A binder for this site has to solve a mixed chemical problem: it must cover exposed aliphatic and aromatic side chains while accommodating the many charged groups around them. The target is a DUF3006 family protein from Bacillaceae, and the site spans several strands and a helical stretch rich in lysine and arginine.

Target sequence: MKGFLDRIENDRHAVIIVEEINQQFVIAKNHLPSGSQIHDWFELSEKDGDIINISLDRKTTEIQKNKTENLINRVRTKNKGSKFKKRG

The starting minibinder has 71 residues and meets the target through two helices and the loops at its ends.

Starting sequence: QANLESRLTRRQKEFLLRATEEIFEEFLRDVEEELERLSEEGDEEGIREVFEDYEEYYELVREVVEEILEN

Computed backbone of the complex, before any changes:
Amino acid sequence: MKGFLDRIENDRHAVIIVEEINQQFVIAKNHLPSGSQIHDWFELSEKDGDIINISLDRKTTEIQKNKTENLINRVRTKNKGSKFKKRG
Amino acid sequence: QANLESRLTRRQKEFLLRATEEIFEEFLRDVEEELERLSEEGDEEGIREVFEDYEEYYELVREVVEEILEN
Repeated sequence: MKGFLDRIENDRHAVIIVEEINQQFVIAKNHLPSGSQIHDWFELSEKDGDIINISLDRKTTEIQKNKTENLINRVRTKNKGSKFKKRG
Repeated sequence: QANLESRLTRRQKEFLLRATEEIFEEFLRDVEEELERLSEEGDEEGIREVFEDYEEYYELVREVVEEILEN
């Protein structure tokens, strides 16, 4: 399954969202793979409501990052390229 | 599986919509300032150009929002 690190709560708990099953999981921050950052993607497995394996999915992280950056850059670039801003 | 790679999560949609709104609000403040200046100068053509820029930008923002929501 694919999981998304949404946030860290109280500097102790990682909240991971799994859209495939419309669920979130809370694990200890120190159970994250080394080098994990907020908004990284993971390959994970669960058993009886607990995450039992988790590893960084750098390919998915890069793909999703590029997609979101492309969308927002369209809005940002057009704002800066407005005719009245070019004169001033 | 291929569809998973092309889709946005709910959290990504929330982030993108909020970021888009913030940029749009910044643009609206810029429009307000420019209209104020042009009004003081009596520059009717400049005012018309600002409204044209606003409508173009609003159309782009609407298209981006639709794209975010469709993913």

All structures and outcomes here come from prediction, not measurement, so real binding may differ. Each design is built on the running best and compared with it, beginning with the starting sequence. Replacements always refer to the binder.

Problem: Is the F15I design predicted to be a weaker or stronger partner for the target?

Solution: Much stronger, it appears. In the first helix, F15 makes no steady target contact, whereas I15 packs against F4 and H39 on the target's strands. Binder Q12 also gains contact with target F4 and W41. The compact, branched isoleucine probably fits this aromatic patch better than a bulky ring does. F15I joins the running best.

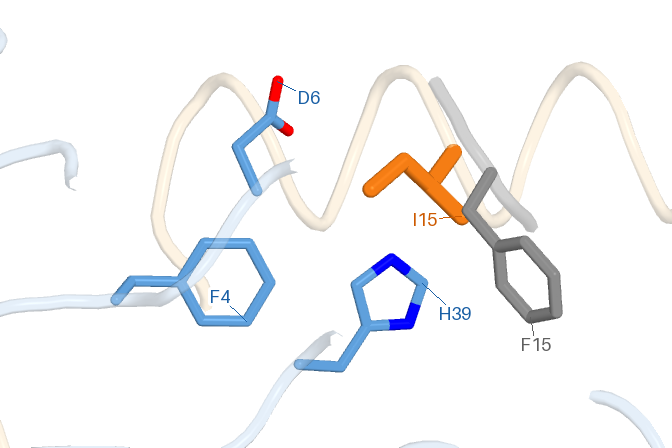
F15I beside target F4, D6 and H39, with the old side chain gray, the new one orange and target residues blue. Throughout, dashed lines are the polar contacts of just the one model drawn; a bond that most other predictions lack is treated as absent in the text.

Problem: In the model, does A19Q make the binder stick better to the target?

Solution: Yes, predicted binding improves. Alanine and glutamine at this first-helix position both touch target I72, so the local contact does not explain the gain. Farther away, binder L4 reaches target W41 and binder E5 reaches target I63, while several hydrogen bonds to target Q64 and K67 are lost or exchanged. A19Q is carried forward.

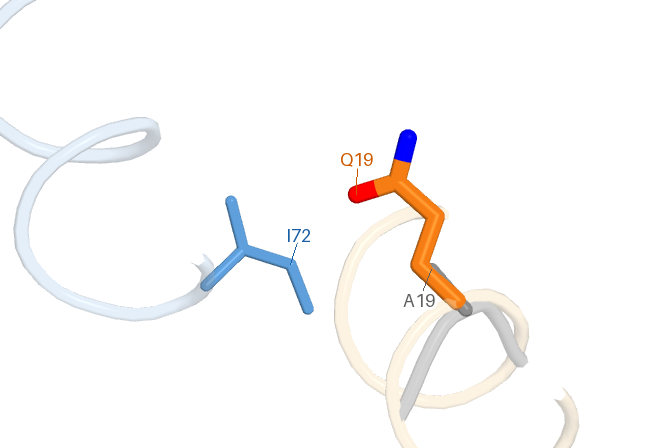
A19Q next to target I72.

Problem: Is E5K + I15T + E67N predicted to strengthen or weaken binding?

Solution: It is predicted to weaken it greatly, and the model finds no reliable bound arrangement. In the running best, loop residue E5 touches target I63 and K67, I15 meets target F4 and H39, and second-helix E67 forms a salt bridge with target R74. Losing two acids beside a basic surface could hurt, as could making position 15 polar, but these effects cannot be separated. The design is dropped.

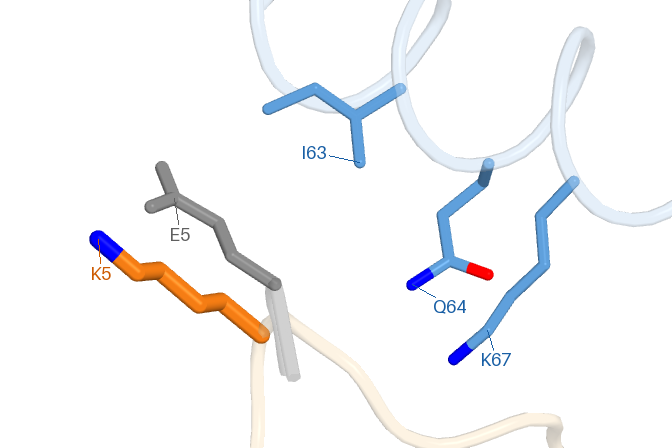
E5K with target I63, Q64 and K67.

Problem: Is the R7I design predicted to improve on the running best?

Solution: No, it is a large step backward. R7, in the N-terminal loop, hydrogen-bonds through its backbone to target K67, while I7 only grazes target Q64 and K67. Another backbone bond to that lysine passes from binder E5 to S6. Since the lost bond does not involve the arginine side chain, the replacement may act indirectly, through the loop's shape. R7 stays.

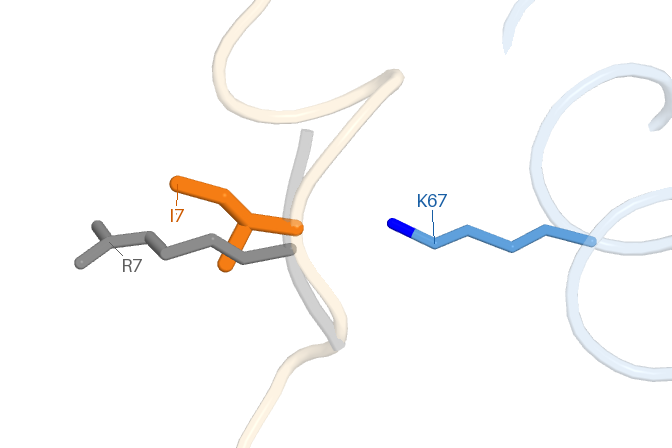
R7I near target K67.

Problem: For predicted binding, is L16Q an upgrade or a downgrade?

Solution: A large downgrade. Both side chains rest against target T68 from the first helix, but the second helix loses contacts with target R74 and S82. A likely reason is that a polar amide is a poor substitute for leucine beside the target's hydrophobic L71 and I72, even when it fills similar space. L16 is retained.

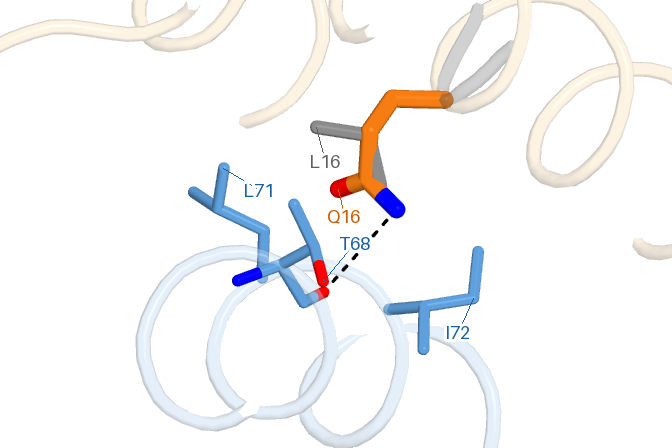
L16Q among target T68, L71 and I72.

Problem: Is D53F expected to make this binder stickier?

Solution: No, about equally sticky. From the second helix, D53 touches target S82, K83 and F84 and hydrogen-bonds to the backbone of the last two. F53 gives up those bonds and packs against target K78, S82 and F84, while binder T20 and D30 lose some packing. The ring's new contact may offset the losses. The running best is unchanged.

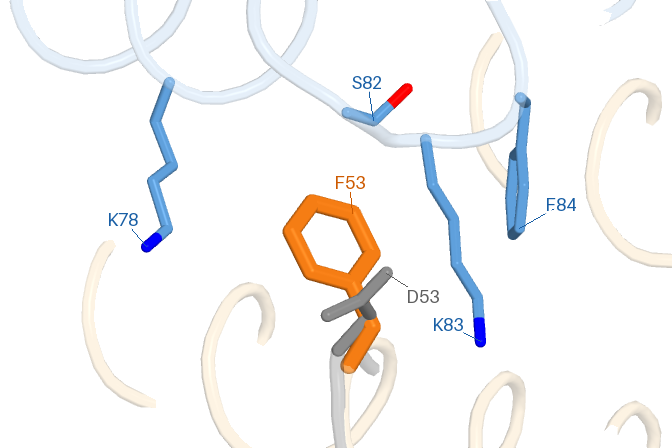
D53F with target K78, S82, K83 and F84.

Problem: Does the model make R11A a weaker or stronger partner for the target?

Solution: Far weaker, it appears. R11, early in the first helix, lies against target F4, D6 and I17 and forms a salt bridge with that aspartate. Alanine reaches only target F4, and binder L4 and E5 lose packing too. Arginine seems to do two jobs here, covering nonpolar surface with its long stem and pairing with an acid at its tip. R11 stays.

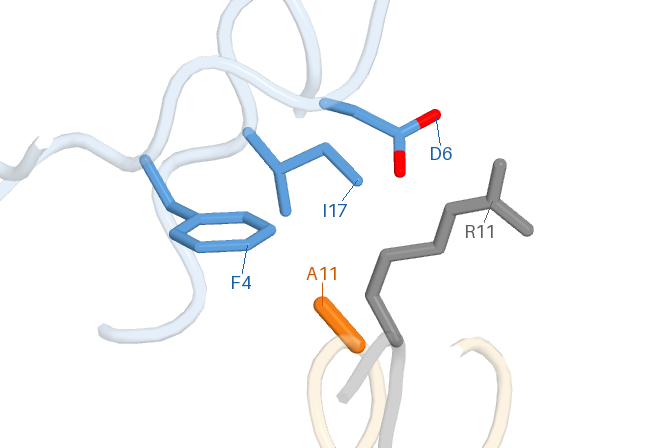
R11A facing target F4, D6 and I17.

Problem: Does I15F improve how well the binder is predicted to stick?

Solution: No, it makes predicted binding much worse. The restored phenylalanine touches target H39 but loses target F4. Binder R11 no longer packs on target D6, and binder L4 leaves target K2 and W41. This agrees with the first design and suggests that shape matters here, since both side chains are hydrophobic. I15 is kept.

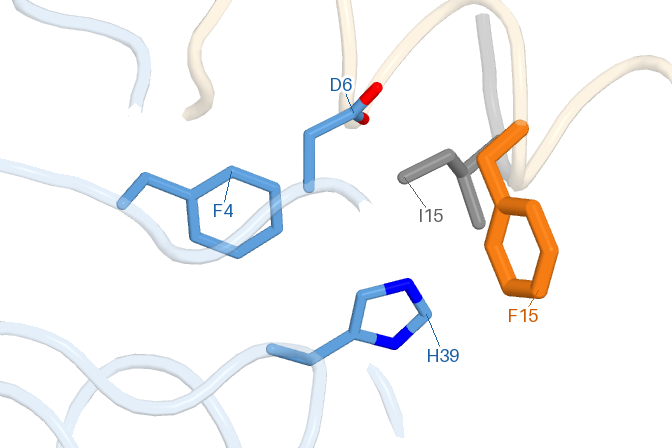
I15F beside target F4, D6 and H39.

Problem: Is D53I predicted to strengthen or weaken binding?

Solution: Neither; predicted binding stays about the same. Isoleucine exchanges the aspartate's hydrogen bonds for packing against target K80 and F84. Binder F27 and D30 gain contact with target G81, but F27 leaves target F84 and binder E56 loses its salt bridge to target K78. This region seems able to rearrange at little net cost. D53 remains.

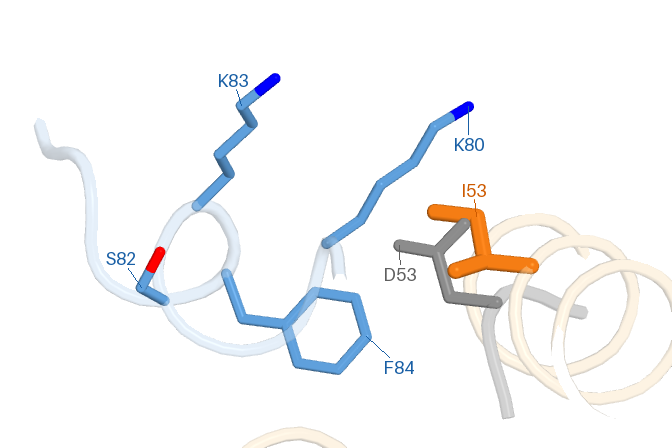
D53I with target K80, S82, K83 and F84.

Problem: Does the prediction rate T9K an improvement on the running best?

Solution: No, a step backward. T9, just before the first helix, nestles against target E19 and W41. Lysine makes no lasting contact, although it could in principle pair with that glutamate. The binder's loop shifts, with R7 and L8 finding new partners and L4 losing its own. A short side chain probably seats this junction better, and T9 is kept.

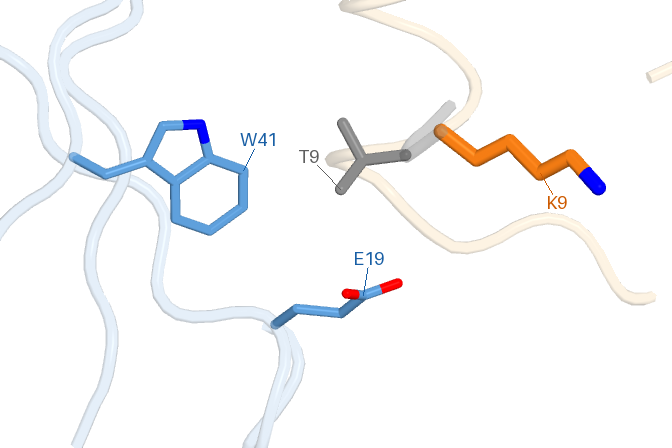
T9K near target E19 and W41.

Problem: Is L16P + E26Y + E52V a predicted upgrade or downgrade?

Solution: A severe downgrade, with no trustworthy model of the complex. Beforehand, L16 packs against target T68, while E26 in the first helix and E52 in the second merely brush target N79 and K83, respectively. Proline is a plausible culprit because it disrupts helical hydrogen bonding, but this design does not isolate it. None of the three is kept.

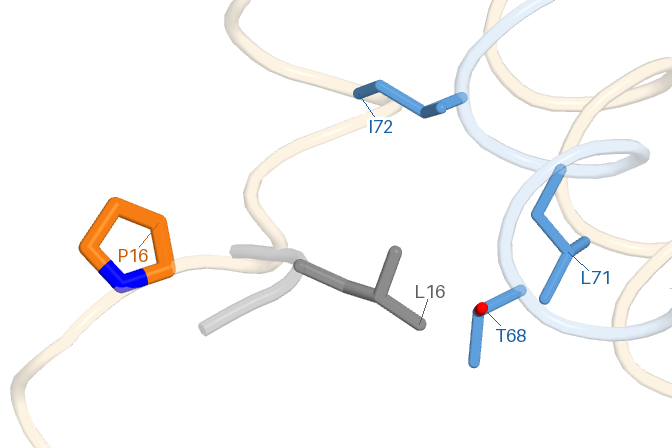
L16P overlaid on the earlier design's pose, with target T68, L71 and I72.

Problem: Does S6T + L8Y + L60V make the modelled binder stickier?

Solution: Yes, stickier. In the loop, L8 touches only target K67, whereas Y8 spreads across target K67, T68 and L71. Position 6 goes from a glancing contact with target K67 to none, and second-helix V60 keeps the leucine's contact with target K78. Binder I68 gains target L71, while binder L4 and E5 lose contacts. The broad tyrosine ring is an appealing explanation, but the credit belongs to the set. All three enter the running best.

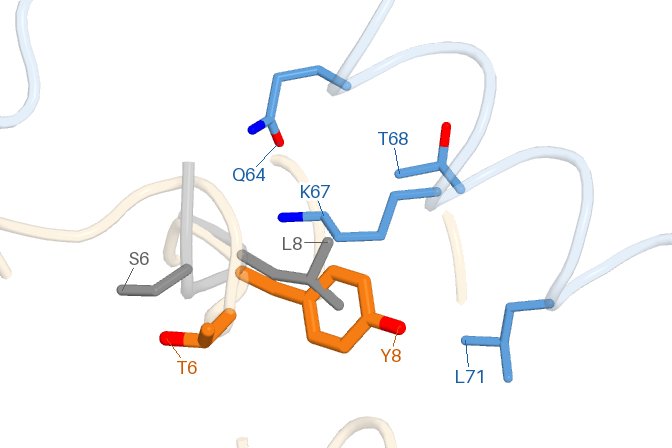
L8Y + S6T with target Q64, K67, T68 and L71.

Problem: With Y8 now next door, is the R7I design predicted to be a weaker or stronger partner?

Solution: Weaker, it appears. This time isoleucine preserves the backbone hydrogen bond to target K67, and the contacts offer no explanation for the decline. Loss of that bond therefore cannot be the whole reason for isoleucine's poor showing here. R7 stays.

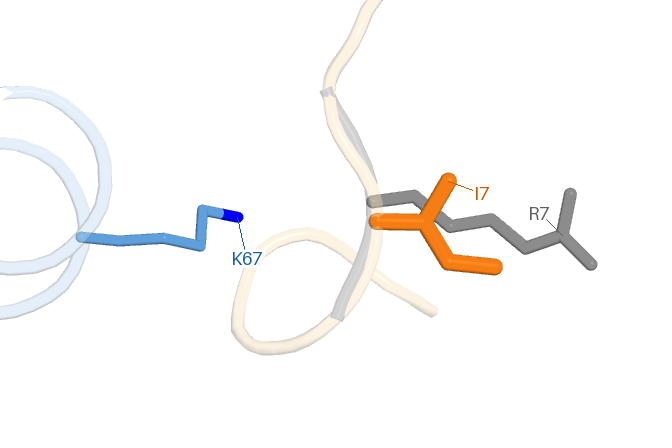
R7I alongside target K67.

Problem: Would R7I + F27N + V31T help the binder stick, according to the model?

Solution: No, predicted binding gets worse. I7 keeps the backbone bond to target K67 and also packs against it. In the first helix, N27 retains target N79 but loses target F84, which T31 and binder E34 also leave. Binder I23 loses target I72. Smaller or more polar side chains plausibly cover the target's phenylalanine poorly, but R7I is unfavorable alone, so their share is uncertain. The design is set aside.

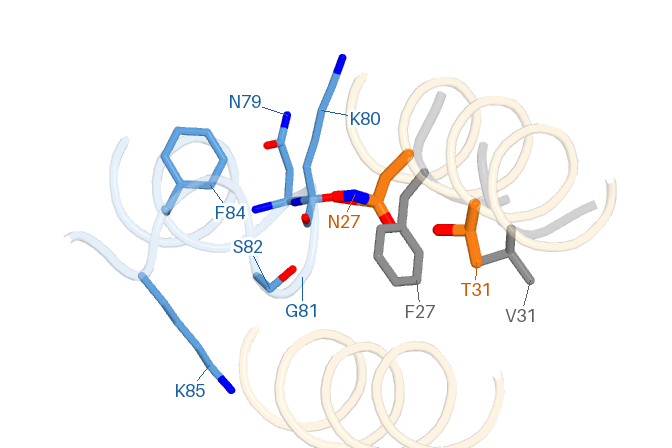
F27N + V31T with target N79, K80, G81, S82, F84 and K85.

Problem: Is D53H expected to strengthen or weaken binding?

Solution: Neither; the prediction hardly moves. Histidine keeps only the contact with target F84, and the salt bridge between binder E56 and target K78 disappears. Every residue tried at position 53 touches target F84, which may matter more than the aspartate's hydrogen bonds. D53 remains.

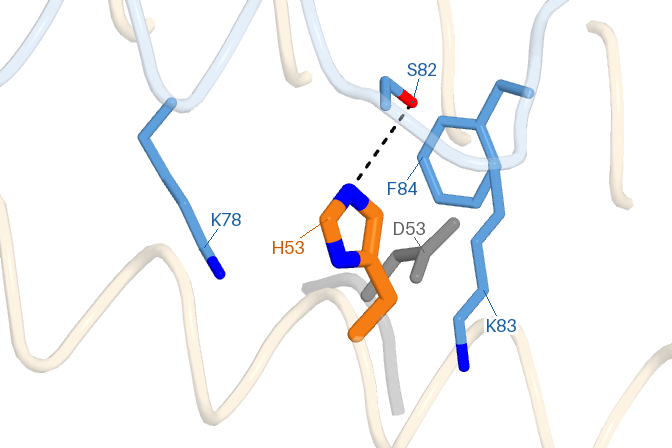
D53H with target K78, S82, K83 and F84.

Problem: Is the D30N design predicted to be better than the running best?

Solution: No, roughly equal. In the first helix, D30 packs against target F84 and K85 and forms a salt bridge with the lysine. Neutral asparagine keeps only target F84, and binder T20 loses target V75. The salt bridge may add little because water competes for both charges. D30 is retained.

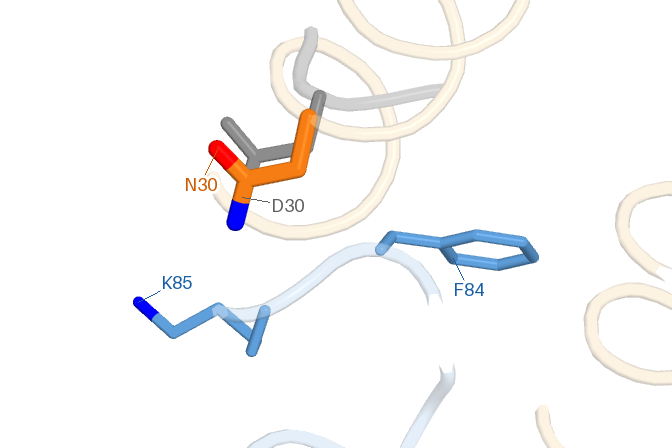
D30N beside target F84 and K85.

The best design overall carries S6T + L8Y + F15I + A19Q + L60V. It is predicted to bind far better than the start, with a confidently modelled interface.

Final sequence: QANLETRYTRRQKEILLRQTEEIFEEFLRDVEEELERLSEEGDEEGIREVFEDYEEYYEVVREVVEEILEN

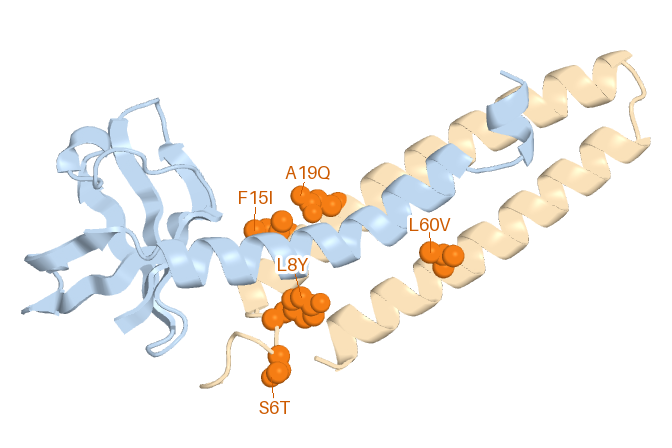
The whole final complex, with the target pale blue, the binder pale orange and side chains that differ from the start as orange spheres.

Against the target's strands, the predictions favor a compact, branched hydrophobe at binder position 15, arginine at 11 to pair with target D6, and a short threonine at 9. Along the target's helical surface, they favor leucine at 16, glutamine over alanine at 19 and arginine over isoleucine at 7. Tyrosine at 8 is supported only together with T6 and V60.

Binder I23, Y57 and V64 pack around target V75 but are untested, and the case for hydrophobic residues at 27 and 31, against target F84, is only suggestive. Position 53 tolerates varied chemistry, and the charge at 30 seems dispensable. The predictions argue against phenylalanine at 15, glutamine or probably proline at 16, alanine at 11 and lysine at 9.